# Tuning a minibinder against a DNA ligase

The target is DNA ligase (ATP) from an uncultured Sphingosinicella species.

Target sequence: MISLNRTGCNRWVVLTRRYALKFPRPTSWRDFLVGLRNNLNEARDGNLSGRCPVIAKAPLGFAIVMPRARILTEIEFAGFDYHGFCREHKVQAEPKPDSFGVVAGRVVAVDYGW

Starting minibinder: MIEAAVRGYAEMFSIIPPEDREEIREILLRLAEEQARRHDPEDDPPLLFFIAVMLAAAEGGSGDPEEVRELAERVYRRILRRLSS

In silico complex, binder last:
């Protein structure tokens, strides 16, 4: 199943069966540059605990690739210790289901480059 | 900046499996069409060229930046024609 996640601000997120590809959104130069920065930050931090890993990247933030995570449901997020998770892993993520997913049976942050 | 994007996308897509590249190309084409329909004439046209580079790199898959750039120029002109129609 291929889909586009358009709720994410400054990046186009292209979802395939196995991958999430993130591109800076070309709607304006401001959005594009913010998208580049977000990609660079995730590529920098992509091997740290609690984060969905960055498994491939283009230079300068032009694209990154993550494994496709299953995003938490509202019910799952309601039972999730968001504050404890972010404190433990020292990760900055918004307190909403869309910021977290499951990869290989573990919950990880999926939008942590802002 | 454009040359860095051409090289980066060419390299990235050359290592993506062909079946995944085809799926990605389909999504990028839909995004390009949607962005083109919403494009404000007062916005910076070079941003549409970055979309063309993404599409060209996904289609080619060779890792050759010059091949990607030439294809991107053709894709860009096609996008502009759709906006004019």
């Amino acid at each position: 199943m291929i889909s586009l996640n358009r709720t994410g601000c400054n990046r186009w997120v292209v979802l395939t069966r196995r991958y999430a590809l993130k591109f800076p959104r070309p709607t304006s130069w401001r959005d594009f540059l913010v998208g580049l920065r977000n990609n660079l930050n995730e590529a920098r931090d992509g091997n740290l605990s609690g984060r969905c890993p960055v498994i491939a990247k283009a230079p300068l933030g032009f694209a990154i690739v993550m494994p496709r995570a299953r995003i938490l449901t509202e019910i799952e997020f309601a039972g999730f210790d968001y504050h404890g998770f972010c404190r433990e892993h020292k990760v900055q993520a918004e307190p909403k289901p869309d910021s977290f997913g499951v990869v290989a049976g573990r919950v990880v942050a999926v939008d942590y480059g802002w | 900046m454009i040359e860095a994007a051409v090289r980066g996308y060419a390299e990235m897509f050359s290592i993506i499996p062909p079946e995944d590249r085809e799926e990605i190309r389909e999504i990028l084409l839909r995004l390009a069409e949607e962005q083109a329909r919403r494009h404000d004439p007062e916005d910076d046209p070079p941003l549409l060229f970055f979309i063309a580079v993404m599409l060209a790199a996904a289609e080619g898959g060779s890792g050759d930046p010059e091949e990607v750039r030439e294809l991107a120029e053709r894709v860009y002109r096609r996008i502009l024609r759709r906006l004019s129609s």

Every structure and binding effect here is computed rather than measured, so treat each as an informed guess.

## Helix 1 and the binder's loops

F13V/D44A: a worse predicted binder than the starting design, which stays the current lead. In the lead, binder Phe13 in helix 1 rests against target Phe23, while binder Asp44, in a loop, lies against target Trp29 and hydrogen-bonds to it. Valine has less reach than phenylalanine, and alanine has no side-chain hydrogen-bond acceptor. Either loss could matter, but the mutant cannot be placed reliably on the target and the two effects cannot be separated.

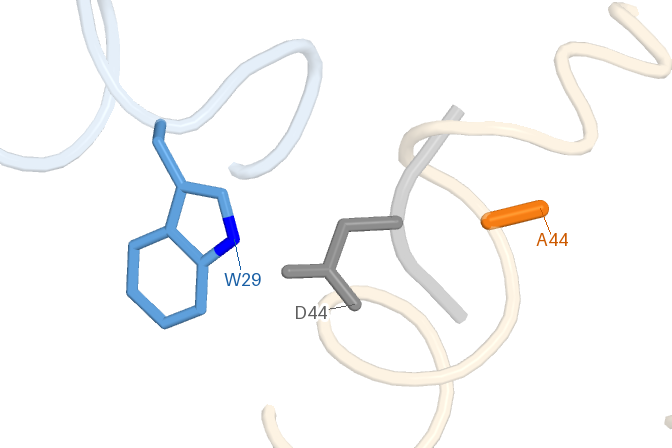
D44A beside target Trp29, with the mutant laid onto the earlier design's pose, the old side chain in gray, the new one in orange and the target in blue. These views use one predicted model apiece and draw its polar contacts as dashes; the text goes by what most predictions agree on, which may be fewer bonds.

G8R/I16Y against the current lead: the predicted advantage goes to the lead. Binder Gly8 in helix 1 only grazes target Ala58 and Pro59, and the binder's loop residue Ile16 just reaches target Leu21. The mutant's position is uncertain. Both changes add bulk near the target, so crowding at either site is plausible.

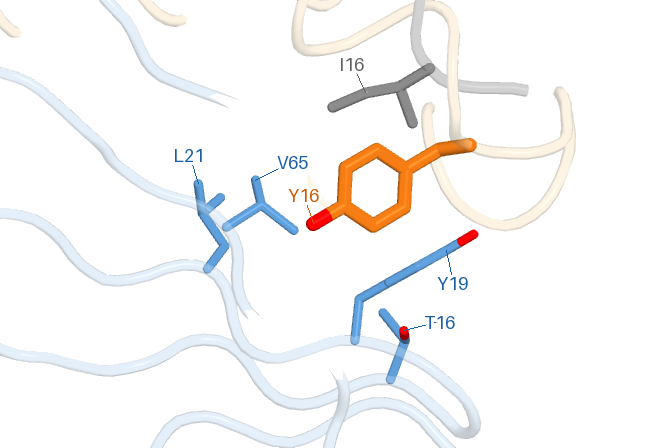
I16Y with target Thr16, Tyr19, Leu21 and Val65.

The P17R mutant is expected to bind more tightly than the current lead, and takes its place. The binder's loop proline has no consistent target contact, and the arginine ends up near target Arg18, a like charge that would ordinarily be unfavorable. That does not explain the gain. Removing proline may let the loop settle differently, which would fit a new contact between binder Leu28 and target Trp12.

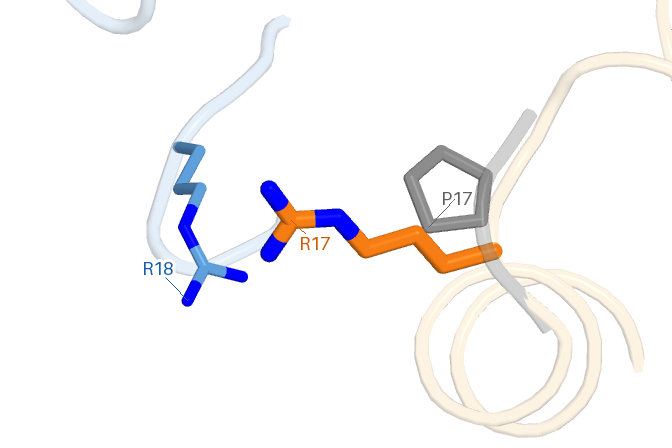
P17R with target Arg18.

## Hydrophobic patches around target Trp12 and Trp29

L31G: a worse binder in the prediction, so the lead keeps its leucine. Binder Leu31, in helix 2, nestles against Leu4 and Trp12 on the target's strands. With glycine there, no dependable arrangement emerges. Glycine removes the hydrophobic side chain and also tends to destabilize helices, and both effects may contribute.

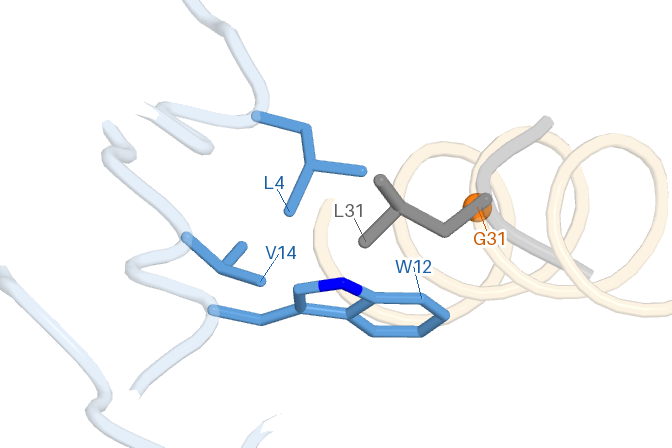
L31G with target Leu4, Trp12 and Val14.

L31M against the current lead: a tie in modelled binding, and the change is not kept. Methionine retains leucine's contacts with target Leu4 and Trp12 and also reaches Val14. Nearby, binder Leu28 switches from target Trp12 to Phe23, while binder Met12 and Phe13 lose touch with that phenylalanine. Together with the glycine result, this suggests that position 31 needs a sizeable nonpolar side chain but allows some freedom in shape.

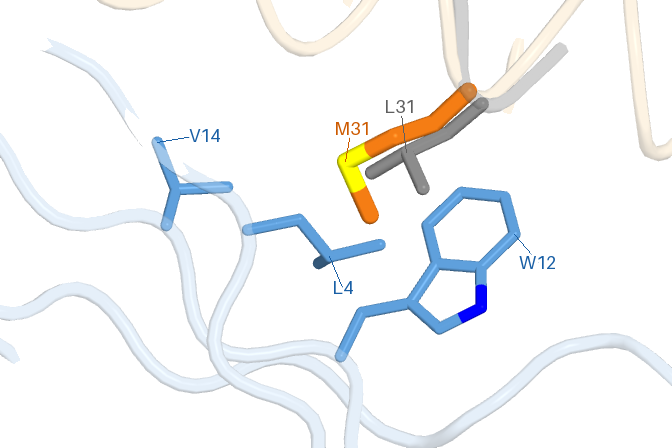
L31M with target Leu4, Trp12 and Val14.

The L47I mutant is predicted to bind less tightly than the current lead and is dropped. Binder Leu47, in helix 3, fits among target Pro26, Ser28, Trp29 and Phe32. The mutant's contacts cannot be read with confidence. Isoleucine is the same size but branches closer to the backbone, so the likely problem is shape, either in this niche or within the helix.

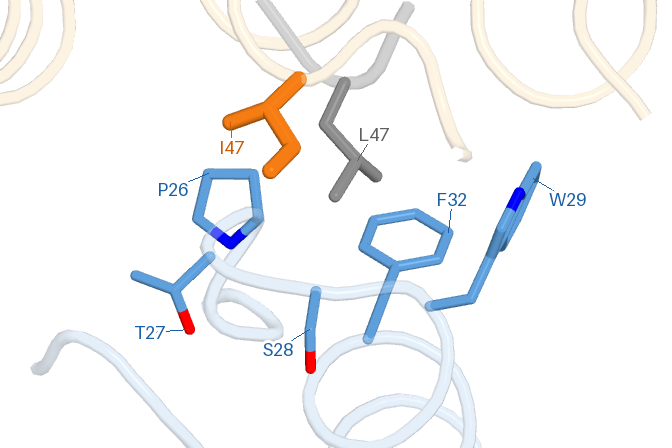
L47I with target Pro26, Thr27, Ser28, Trp29 and Phe32.

## Along the target's strands and adjoining loops

D20E/P45S: a far worse predicted binder, leaving the lead as it is. Binder Asp20 in helix 2 forms a salt bridge with target Arg18. Binder Pro45 in helix 3 sits against target Trp29 and hydrogen-bonds to it through the backbone. No trustworthy complex is found for the mutant. Glutamate keeps the charge but carries it farther out, and serine gives up proline's rigid, nonpolar ring. Either or both could be responsible.

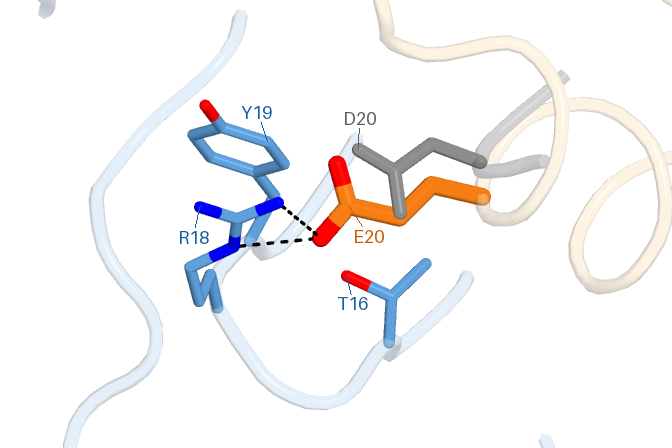
D20E with target Thr16, Arg18 and Tyr19.

Q35W against the current lead: predicted binding comes out even, and glutamine stays. Binder Gln35, in helix 2, touches target Trp12, Pro26 and Thr27 and hydrogen-bonds to the Pro26 backbone. Tryptophan keeps only the Trp12 and Thr27 contacts. Elsewhere, binder Met1 leaves target Trp29, binder Ile24 leaves target Thr16, and binder Leu28 trades target Trp12 for Phe23. The site seems to accept a large ring without rewarding it, and the hydrogen bond looks dispensable.

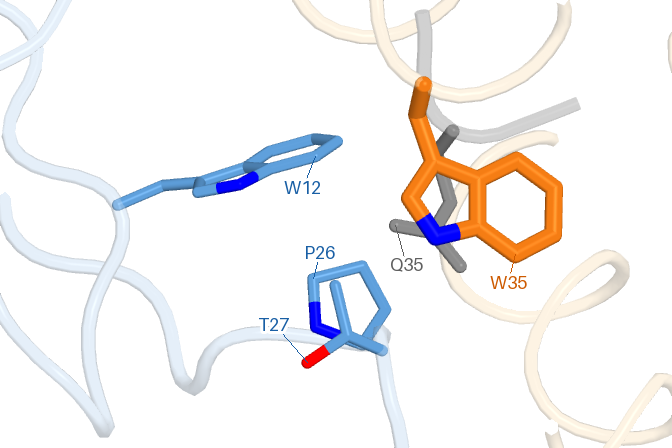
Q35W with target Trp12, Pro26 and Thr27.

The I24F mutant is expected to bind far less tightly than the current lead and is set aside. Binder Ile24 points from helix 2 onto target Val14, Thr16 and Leu21. The mutant has no reliable placement, but a reasonable inference is that the longer, rigid ring does not fit between the helix and these strands. A hydrophobic surface can still have very little room above it.

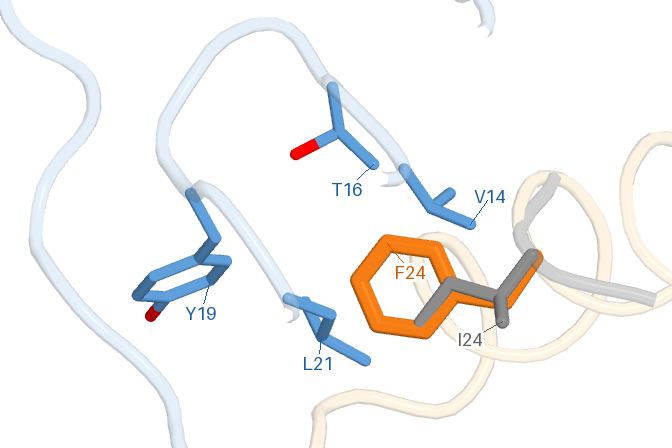
I24F with target Val14, Thr16, Tyr19 and Leu21.

Y9W/I27L: a much worse binder by prediction, and neither change is kept. Binder Tyr9 in helix 1 lies against target Phe23, Phe62 and Ala63 and hydrogen-bonds to the Phe62 backbone. Binder Ile27 in helix 2 meets target Ile2 and Val14. Where the replacements would sit is unclear. Tryptophan is bulkier and lacks tyrosine's hydroxyl, which makes it a natural suspect, but leucine's different branching may also be costly.

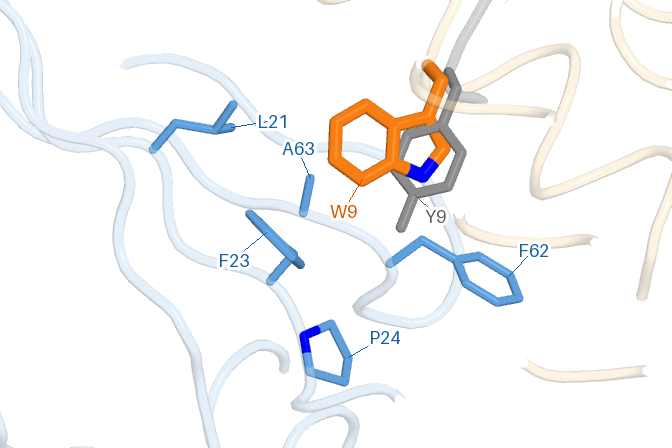
Y9W with target Leu21, Phe23, Pro24, Phe62 and Ala63.

## In and around helix 2

E23Q against the current lead: a computed tie, so glutamate remains. In this lead, binder Glu23 in helix 2 simply leans on target Ile2, and glutamine does the same. The starting design's salt bridge to target Arg17 is not a steady contact here, which may be why a neutral side chain of the same length serves equally well.

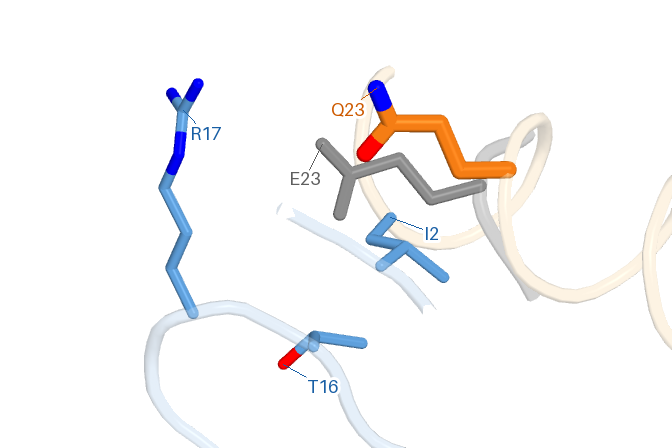
E23Q with target Ile2, Thr16 and Arg17.

The R25L mutant is predicted to bind far more tightly and becomes the current lead, carrying P17R with it. Neither arginine nor leucine at this helix 2 position makes a consistent target contact, so the effect appears indirect. Binder Glu23 gains a contact with target Thr16 and binder Leu28 with target Phe23, while binder Gln35 loses its hydrogen bond to the target's Pro26 backbone. Leucine may improve the binder's own packing and the seating of helix 2, though these shifts alone hardly explain so large a gain.

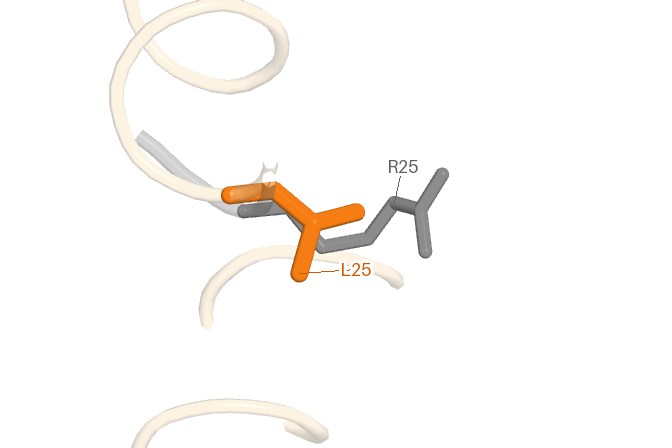
R25L, with no target residue close enough to be drawn.

I24A/V75I: a better predicted binder, and both changes join the current lead. Binder Ile24 presses against target Val14 and Leu21, whereas alanine only brushes these and Thr16. Binder position 75, in helix 4, has no steady target contact before or after. New contacts appear elsewhere, with binder Met12, Phe13 and Ile16 reaching target Val65, Leu21 and Tyr19, respectively. A smaller residue at 24 may let its neighbors settle closer, which would also fit the phenylalanine result. Still, V75I could contribute through the fold, and neither change is tested alone.

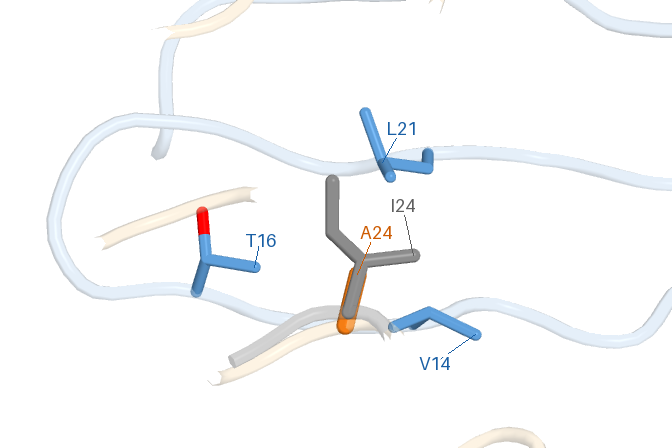
I24A with target Val14, Thr16 and Leu21.

## The polar rim

E34D against the current lead: neither has the predicted edge, and the lead is unchanged. Binder Glu34 in helix 2 forms a salt bridge with target Arg6 in the starting design, but has no lasting target partner in this lead. Aspartate finds none either, so shortening the side chain presumably has little to disturb.

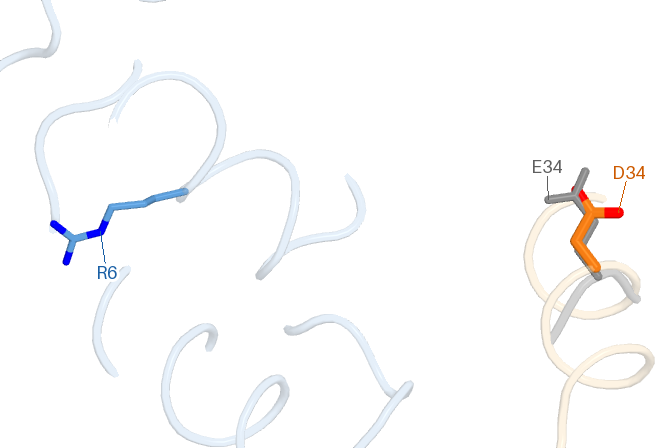
E34D with target Arg6.

The D43G mutant is expected to bind about as well as the current lead and is not carried forward. The binder's loop residue Asp43 only skims target Thr27 and Ser28, and glycine makes no regular contact. This side chain seems to add little, and loops often tolerate glycine better than helices do.

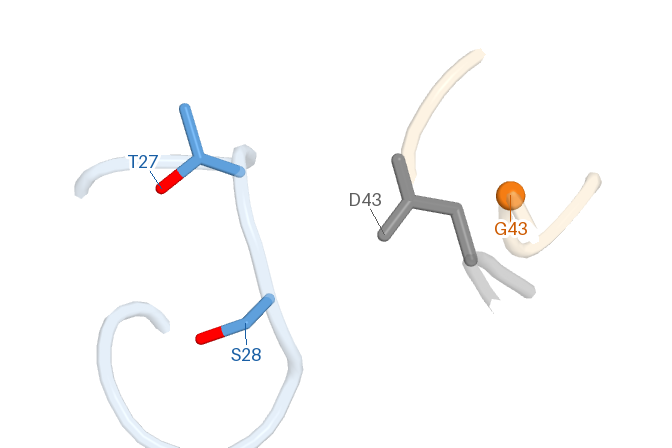
D43G with target Thr27 and Ser28.

E23D/Q35F: a far worse predicted binder, so the lead stands. Binder Glu23 now touches target Ile2, Thr16 and Arg17, with a salt bridge to Arg17 and a hydrogen bond to its backbone. Aspartate preserves all of this. Binder Phe35 keeps glutamine's contact with target Thr27 and adds Pro26, and binder Ile27 gains target Ser3. The contacts do not explain the drop. Aspartate's lower helix propensity or an awkwardly placed phenylalanine might, but neither can be singled out.

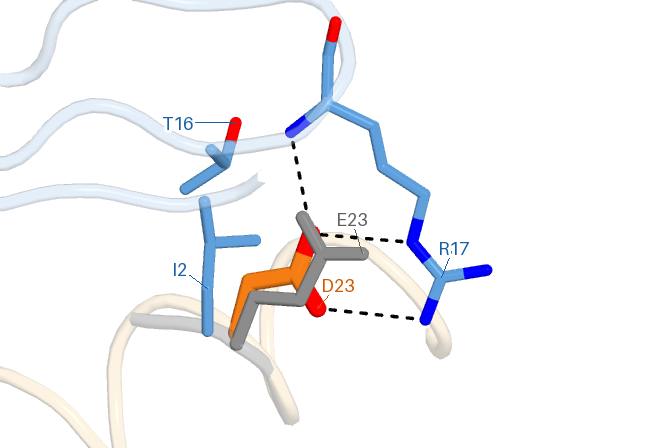
E23D with target Ile2, Thr16 and Arg17.

## The whole interface

The best design carries P17R/I24A/R25L/V75I. It is predicted to bind far better than the starting design, and its interface is modelled with confidence.

Final sequence: MIEAAVRGYAEMFSIIRPEDREEALEILLRLAEEQARRHDPEDDPPLLFFIAVMLAAAEGGSGDPEEVRELAERIYRRILRRLSS

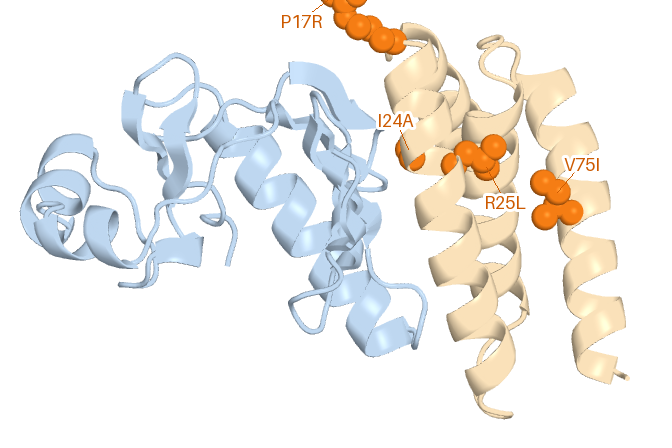
The whole final complex, with the target in pale blue, the binder in pale orange and the side chains that differ from the start as orange spheres.

The predictions favor a closely fitted hydrophobic face across the target's strands and neighboring loops. In helix 1, that means an aromatic Tyr9 that can hydrogen-bond to the target's Phe62 backbone, with nonpolar Met12 and Phe13 around target Phe23. In helix 2, aliphatic Ile27, Leu28 and Leu31 together cover target Leu4, Trp12 and Val14, and methionine is an acceptable substitute at 31. In helix 3, Pro46, Leu47 and Phe50 meet the target's Trp29 and Phe32 patch, with leucine preferred to isoleucine at 47, while Ile51 and Met54 reach target Trp12.

At the rim, the favored design pairs acidic Asp20 and Glu23 with target Arg18 and Arg17, and uses Asp44 to hydrogen-bond to target Trp29. Their individual worth is less certain, since glutamine is tolerated at 23 in an earlier lead and the two aspartates change only alongside other residues. Binder positions 34 and 43 look forgiving.

The predictions also favor arginine over proline at binder position 17, leucine over arginine at 25, and a small alanine at 24 when paired with Ile75, so residues with little direct contact deserve attention. They argue against a large ring at 24, glycine at 31, and the combinations F13V/D44A, G8R/I16Y, D20E/P45S, Y9W/I27L and E23D/Q35F. For this target, a side chain's shape and fit appear to matter as much as its chemical class.